The target is a polymerase nucleotidyl transferase domain-containing protein from the Bacteroidota/Chlorobiota group.

Target sequence: MLLVEIAVDITGKIKDFVSELEKQNLHVEQVFLFGSYAKGTFNEWSDIDIAVVSNDFCGIRLFDKEKMIKAIAAIDFSLSPLPFRPEDFDESNLFVKEILETGIRII

Starting nanobody (VHH), numbered sequentially along the chain: QLQLVESGGGLVQAGGSLRLSCTASGSTLLMGWFRQGPGKEREFVASIKVSDGDTYYVDSVKGRFTISRDNAKNTLYLQMNSLKSEDTAVYYCAALPADLDSFRAHWGKGTRVTVSS

In silico complex, binder last:
């Protein structure tokens, strides 16, 4: 499978996932692809790691992840979304800094 | 570590039925079935949200496949009726474990379904 074909497939899944979240009244400000897919080290069983930024997240990981379960269920279990409030998605967090420096912005 | 063991695959004639089972070794938030046909990418088939029993299906199986779960046995089922040759695939059980620190799906090894005409 060519890298261009893989990028189109993954981008499509991410956009479908975001559309599903928007149907549930969760407004998505940004999405970054990171991890093995952003680094090109993935295989067909790899998680699709994405950072999802929204003011509709409350900042409590349990509740924010639960808001996304229906979308994972409907689109692809390989999606591994990590929720962020916009004020928490900045370079002061070293993990977020790595995402901003090495990740691929999809939305 | 969450383990998933599928069973129930086999050879069946078109129009026939099969029931797949998947037993999980631990608590799950979400369970579902995916399939990979010859030369195709793995695709979503059906899922069930453990907490409320809400179900989701790909359009091509609606009305023919029914996903269900036995909470006491921690076992997921897929009833497949009116099978077609295009349903031929390896069917994978998948689950999102209750451990929200690791928001990652676990996958079974798969069970083969072959639909002959």
């Amino acid at each position: 499978m060519l890298l261009v074909e893989i990028a189109v497939d993954i981008t499509g899944k991410i956009k479908d996932f975001v559309s599903e979240l928007e149907k549930q009244n969760l407004h998505v400000e940004q999405v970054f692809l990171f991890g093995s897919y952003a680094k090109g080290t993935f295989n067909e069983w790899s998680d699709i790691d994405i950072a999802v930024v929204s003011n509709d997240f409350c900042g409590i990981r349990l509740f924010d992840k639960e808001k996304m379960i229906k979308a994972i269920a409907a689109i692809d279990f390989s999606l591994s979304p990590l929720p962020f409030r916009p004020e928490d998605f900045d370079e002061s967090n070293l993990f977020v800094k790595e995402i901003l420096e090495t990740g691929i912005r999809i939305i | 570590q969450l383990q998933l063991v599928e069973s129930g695959g086999g050879l069946v004639q078109a129009g026939g039925s099969l029931r797949l089972s998947c037993t999980a070794s631990g608590s799950t938030l979400l369970m579902g079935w995916f399939r990979q046909g010859p030369g195709k990418e793995r695709e979503f088939v059906a899922s069930i949200k453990v907490s409320d029993g809400d179900t989701y299906y790909v359009d091509s199986v609606k009305g023919r496949f029914t996903i269900s779960r036995d909470n006491a046995k921690n076992t997921l089922y897929l009833q497949m009726n009116s099978l077609k040759s295009e349903d031929t695939a390896v069917y994978y059980c998948a689950a999102l474990p209750a451990d929200l620190d690791s928001f990652r799906a676990h996958w079974g090894k798969g069970t083969r379904v072959t639909v002959s005409s």

All structures and binding effects described here were predicted by computation, and none was measured in a laboratory.

The first design put F103L into the nanobody's CDR3 loop and gave a predicted loss. The phenylalanine had rested against target K65, I69, I72 and P81, with its backbone hydrogen-bonded to target S80. Leucine is also hydrophobic, but it is smaller and may have covered that patch less well. The mutant could not be placed reliably on the target, and the starting sequence remained the working design.

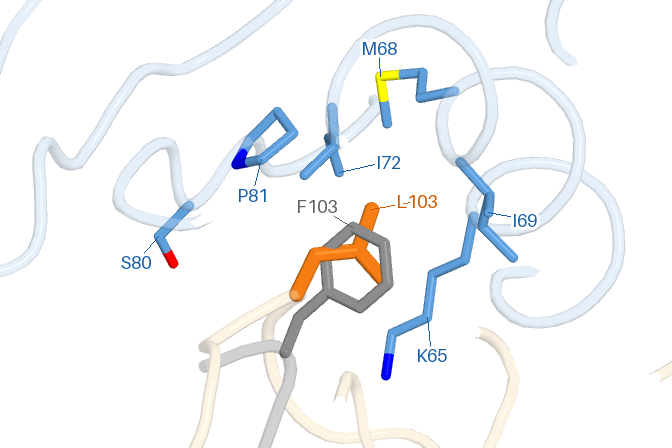
F103L beside target K65, I69, I72 and P81, with the old side chain in gray, the new one in orange and target residues in blue. Here and below, any dashes link polar atoms that lie close in one sampled model; the text counts only contacts that most of the models share.

With G32E/D54K, the modelled interaction got much weaker. Binder G32 had only grazed target F77, as had binder D54 with target K70, and the mutant's contacts were uncertain. Glutamate would bring bulk and charge next to an aromatic ring, while lysine would put a positive charge near another lysine. Either could have been responsible.

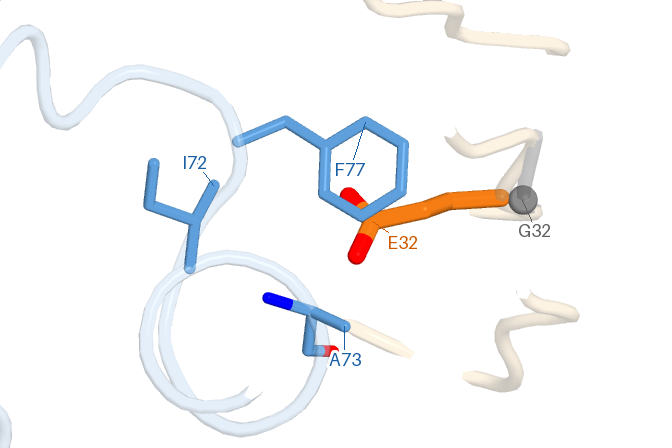
G32E, overlaid on the earlier design's pose, with target I72, A73 and F77.

M31T/Y56E was far inferior by the score. Binder M31 had made marginal contact with target F77, and the ring of binder Y56 had lain against target A73. Glutamate seems a poor substitute for a ring covering a small nonpolar side chain, but no dependable complex emerged, and its effect could not be separated from that of M31T.

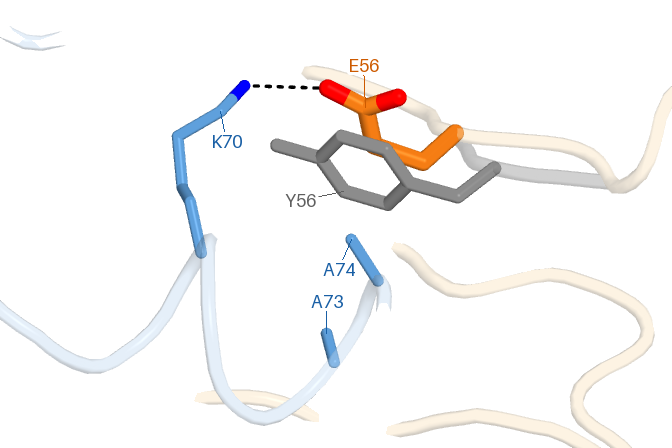
Y56E with target K70, A73 and A74.

L96I, in CDR3, produced a large predicted loss. The leucine had no persistent contact with the target and the mutant had no clear binding position, so the contacts did not explain this result.

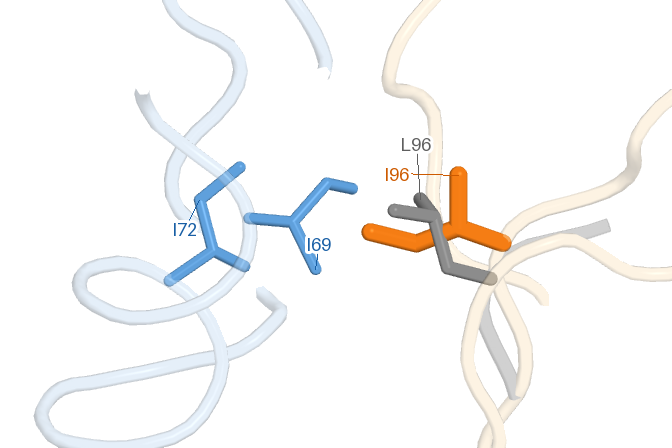
L96I shown with target I69 and I72.

Next came L30P in CDR1, which greatly weakened the modelled interaction. The leucine had sat in a hydrophobic patch formed by target I69, I72, A73 and F77. Proline has less reach and restricts the backbone, so it may have both uncovered the patch and distorted the loop, although the resulting complex was too uncertain to show this.

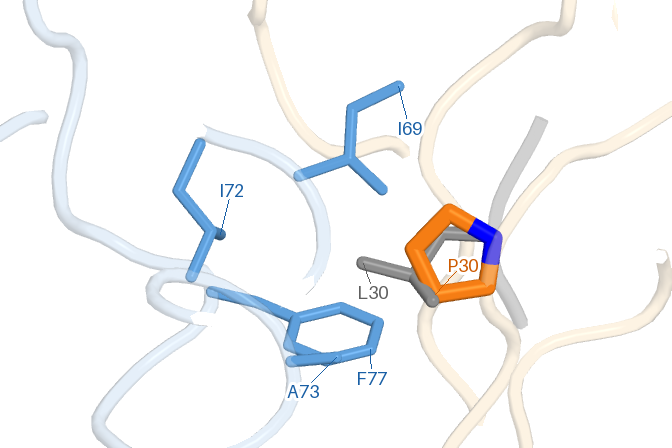
L30P among target I69, I72, A73 and F77.

D54L/Y56V was also a large predicted loss. It removed the binder's acidic group near target K70 and replaced the ring against target A73 with a short, branched side chain. No reliable new contacts could be assigned. Two hydrophobic replacements were evidently not enough here, perhaps because valine lacked the reach of tyrosine, though D54L could equally have done the damage.

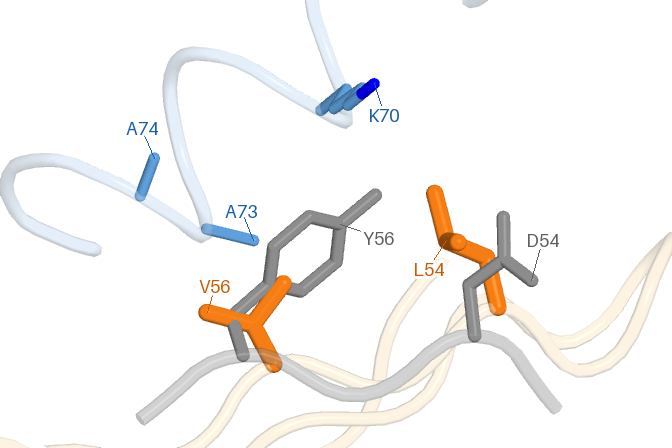
D54L/Y56V near target K70, A73 and A74.

A105Y, near the end of CDR3, came out far inferior by the score. The alanine had been one of several binder residues surrounding target F77, along with L30, F34, S47, A94 and W107. The mutant found no convincing placement, plausibly because a tyrosine could not fit where a methyl group had been.

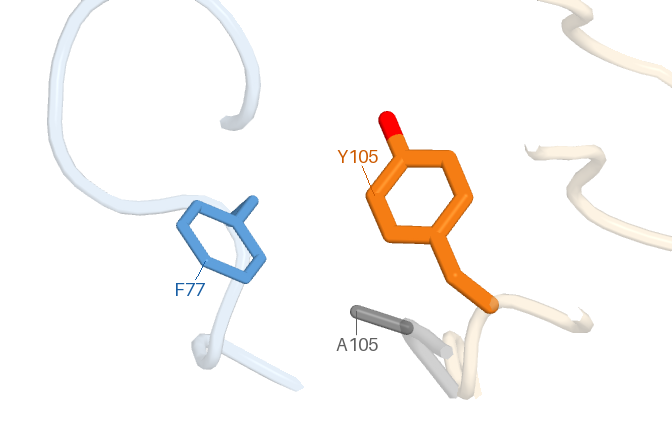
A105Y and target F77.

The modelled interaction got much weaker with S47Y. This binder serine, just ahead of CDR2, had hydrogen-bonded to the backbone of target A73 while touching target F77. Tyrosine also has a hydroxyl, but carries it much farther out on a bulky ring. It probably could not reproduce such a close contact, though its own position was unresolved.

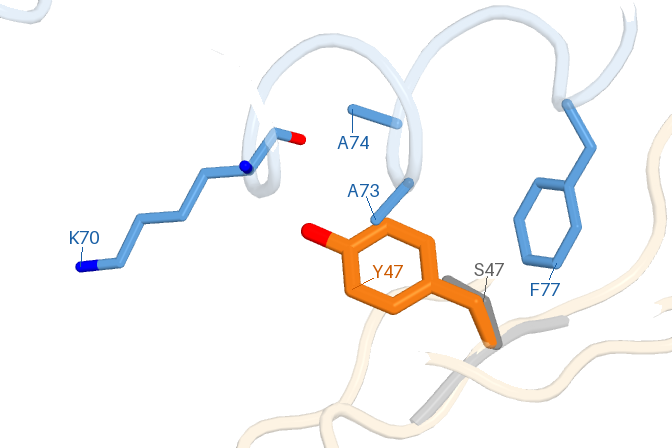
S47Y, superimposed on the earlier design's pose, with target K70, A73, A74 and F77.

S47M, at the same position, gave another large predicted loss, again without a trustworthy complex. Methionine is flexible and often sits well against aromatic rings like target F77, but its side chain cannot donate a hydrogen bond to the target backbone. Together with tyrosine, it suggested that this site needed small size, the hydrogen bond, or both.

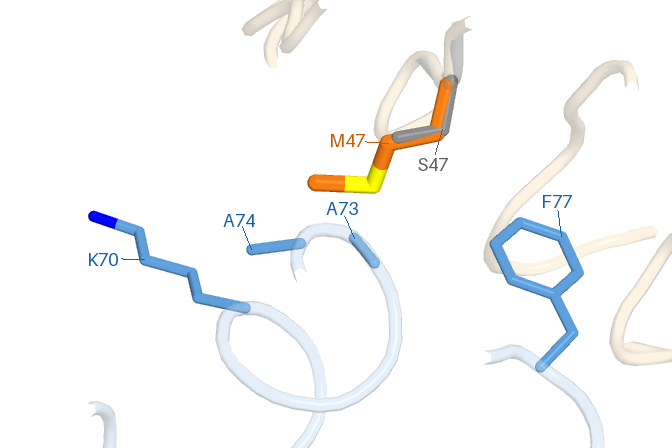
S47M, laid over the earlier design's pose, with target K70, A73, A74 and F77.

A98P, in CDR3, brought a predicted gain and was carried into the working design. Neither alanine nor proline kept a steady contact with the target, so direct contacts offered no explanation. An effect on the loop's preferred shape was one possibility.

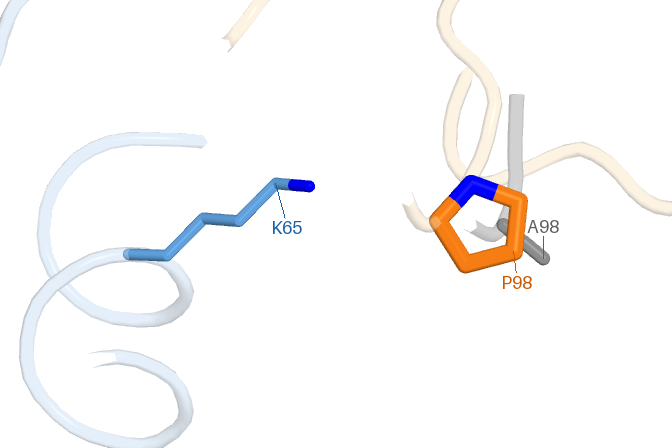
A98P with target K65.

On that background, G32A/S47R was far inferior by the score. Both mutations enlarged binder residues next to target F77, and the second removed the serine that bonded to the backbone of target A73. The new side chains could not be located with confidence. Crowding would fit the other substitutions at these positions, but neither mutation was tested alone.

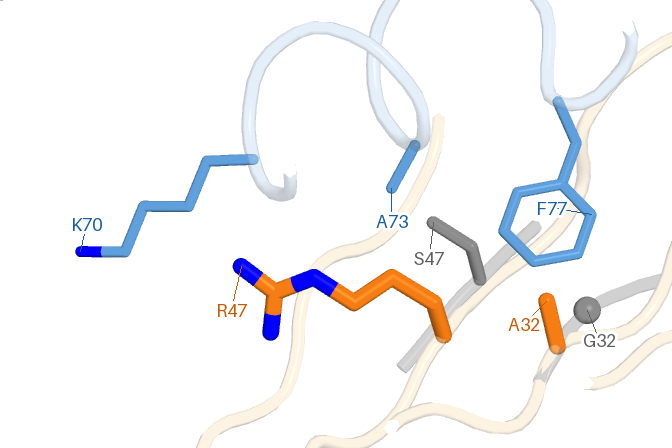
G32A/S47R beside target K70, A73 and F77.

A94M made the modelled interaction much weaker. The alanine, at the base of the binder's CDR3, had touched target F77, and the mutant had no well-defined binding mode. As with A105Y, the likely problem was too much bulk in the space that received the target's ring.

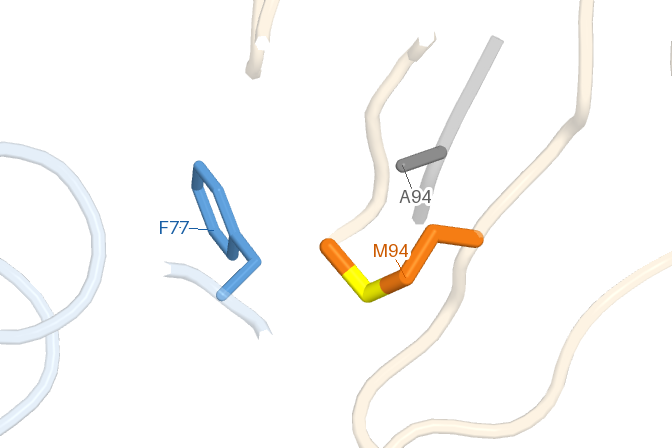
A94M next to target F77.

F103L was then tried with P98 present, and it was about level with the working design by the score, so it was not kept. Phenylalanine had contacted target K65, I69, I72 and P81, whereas leucine retained only K65. Since the same mutation had been a predicted loss earlier, the need for the ring apparently depended on the rest of the loop.

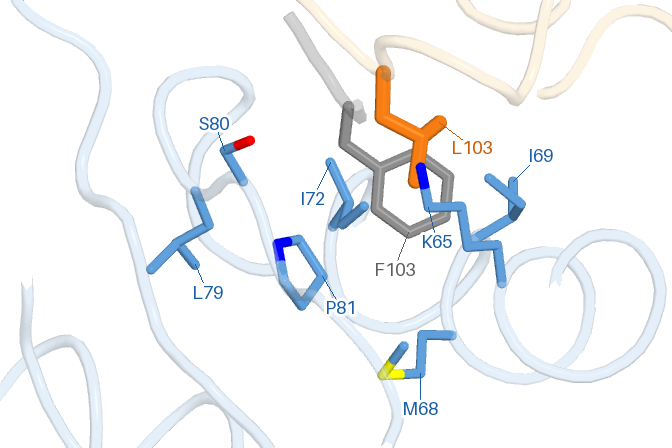
F103L with target K65, I69, I72, P81 and neighboring residues.

P98D left the modelled interaction essentially unchanged, and proline stayed. Aspartate, like proline, made no lasting contact with the target. That such different residues did equally well argued against crediting the earlier gain to anything unique to proline's ring.

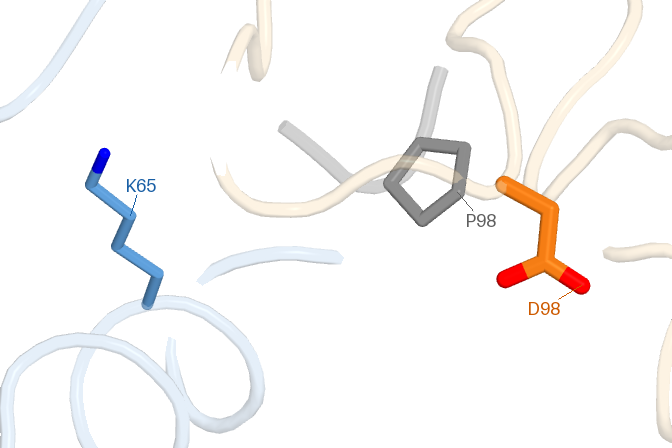
P98D shown with target K65.

L30V resulted in a large predicted loss. Valine still touched target A73 and F77 but no longer reached I69 and I72, and a new contact between binder Y56 and target K70 did not compensate. Taken with L30P, this suggested that the side chain had to be long enough to span the whole hydrophobic patch.

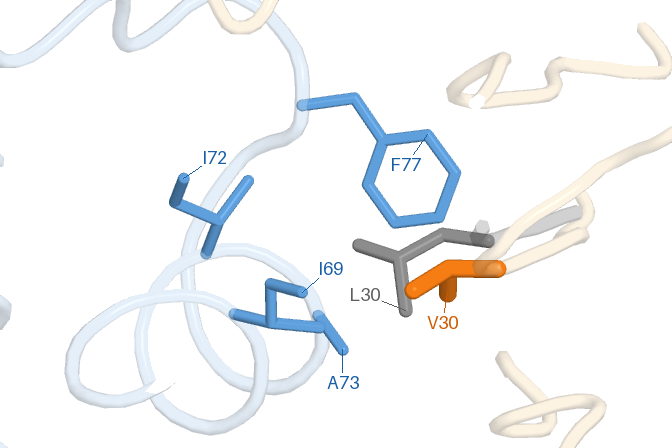
L30V among target I69, I72, A73 and F77.

L96I, now made alongside P98, was superior by the score and joined the working design. Where leucine had no consistent partner, isoleucine rested against target F77, adding nonpolar surface around the ring. The same mutation had been a large predicted loss in the starting sequence, and A98P was the only difference between the backgrounds. Proline may have shifted CDR3 enough to accommodate a side chain that branches closer to the backbone.

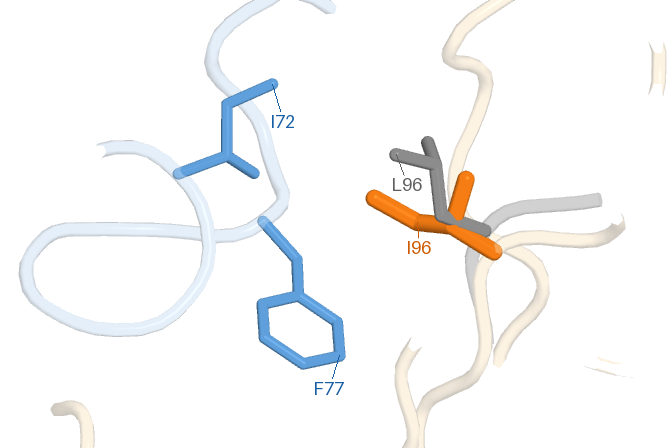
L96I with target I72 and F77.

Y56F made no appreciable predicted difference and was not adopted. Tyrosine had lain against target A73 and A74, and phenylalanine kept both while also reaching target K70. The hydroxyl therefore looked dispensable. The ring may have mattered more, although the designs that removed it each carried a second mutation.

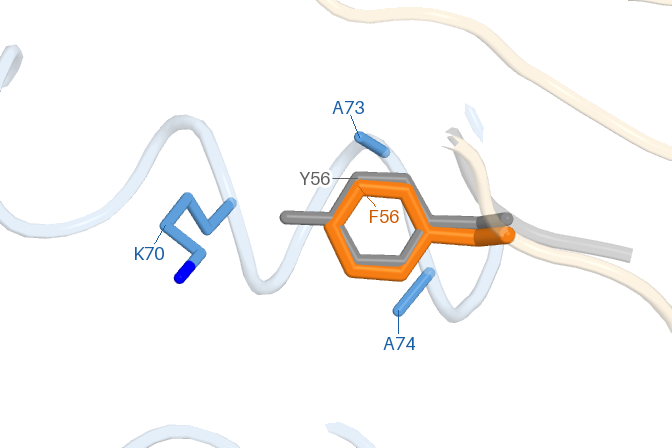
Y56F beside target K70, A73 and A74.

With D101E/S102N in CDR3, the modelled interaction got stronger, and both mutations were kept. The old residues had only brushed target K65, and neither replacement held a steady target contact. Their neighbors gained instead: binder L100 now lay against target R61 and K65, and binder F103 against target L62. The slightly larger polar side chains may have helped the loop settle its hydrophobic residues onto the target helix, but neither mutation could be credited alone.

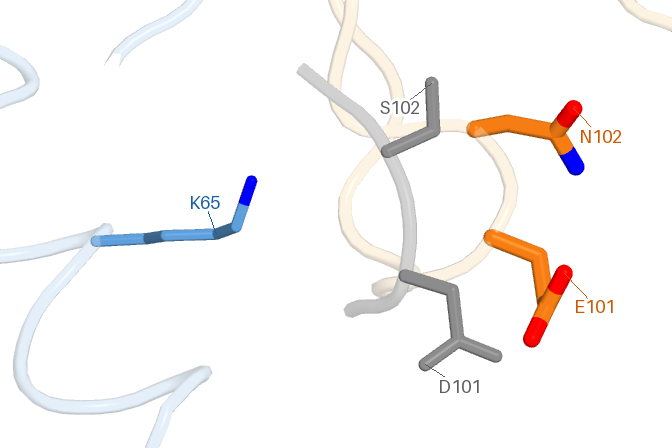
D101E/S102N with target K65.

The best design overall was L96I/A98P/D101E/S102N, a large predicted gain over the start, with a confidently modelled interface.

Its sequence: QLQLVESGGGLVQAGGSLRLSCTASGSTLLMGWFRQGPGKEREFVASIKVSDGDTYYVDSVKGRFTISRDNAKNTLYLQMNSLKSEDTAVYYCAAIPPDLENFRAHWGKGTRVTVSS

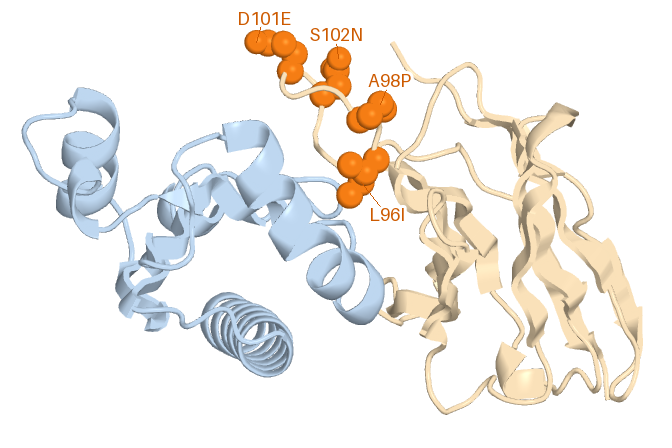
The whole final complex, with the target in pale blue, the binder in pale orange and the side chains of L96I/A98P/D101E/S102N as orange spheres.

Against this target, the predictions favored a close-fitting, mostly nonpolar pocket around target F77. Binder L30, F34 and I96 supplied the larger side chains, while G32, S47, A94 and A105 stayed small, with S47 also bonding to the backbone of target A73. Position 30 did best with leucine, which reached target I69 and I72, and position 56 accepted either tyrosine or phenylalanine against target A73 and A74. Binder Q36 and R42 hydrogen-bonded to target E44, and binder R42, Y92 and W107 lay against target W45, though these positions, like F34, were never varied.

The predicted gains all came from modest changes in CDR3, which ended with hydrophobic L100 and F103 against the target helix around L62 and K65. The predictions disfavored adding bulk around target F77, shortening binder L30, and the paired mutations that removed the ring at binder position 56. They also favored judging CDR3 mutations in context, since one nearby change turned L96I from a large predicted loss into a gain.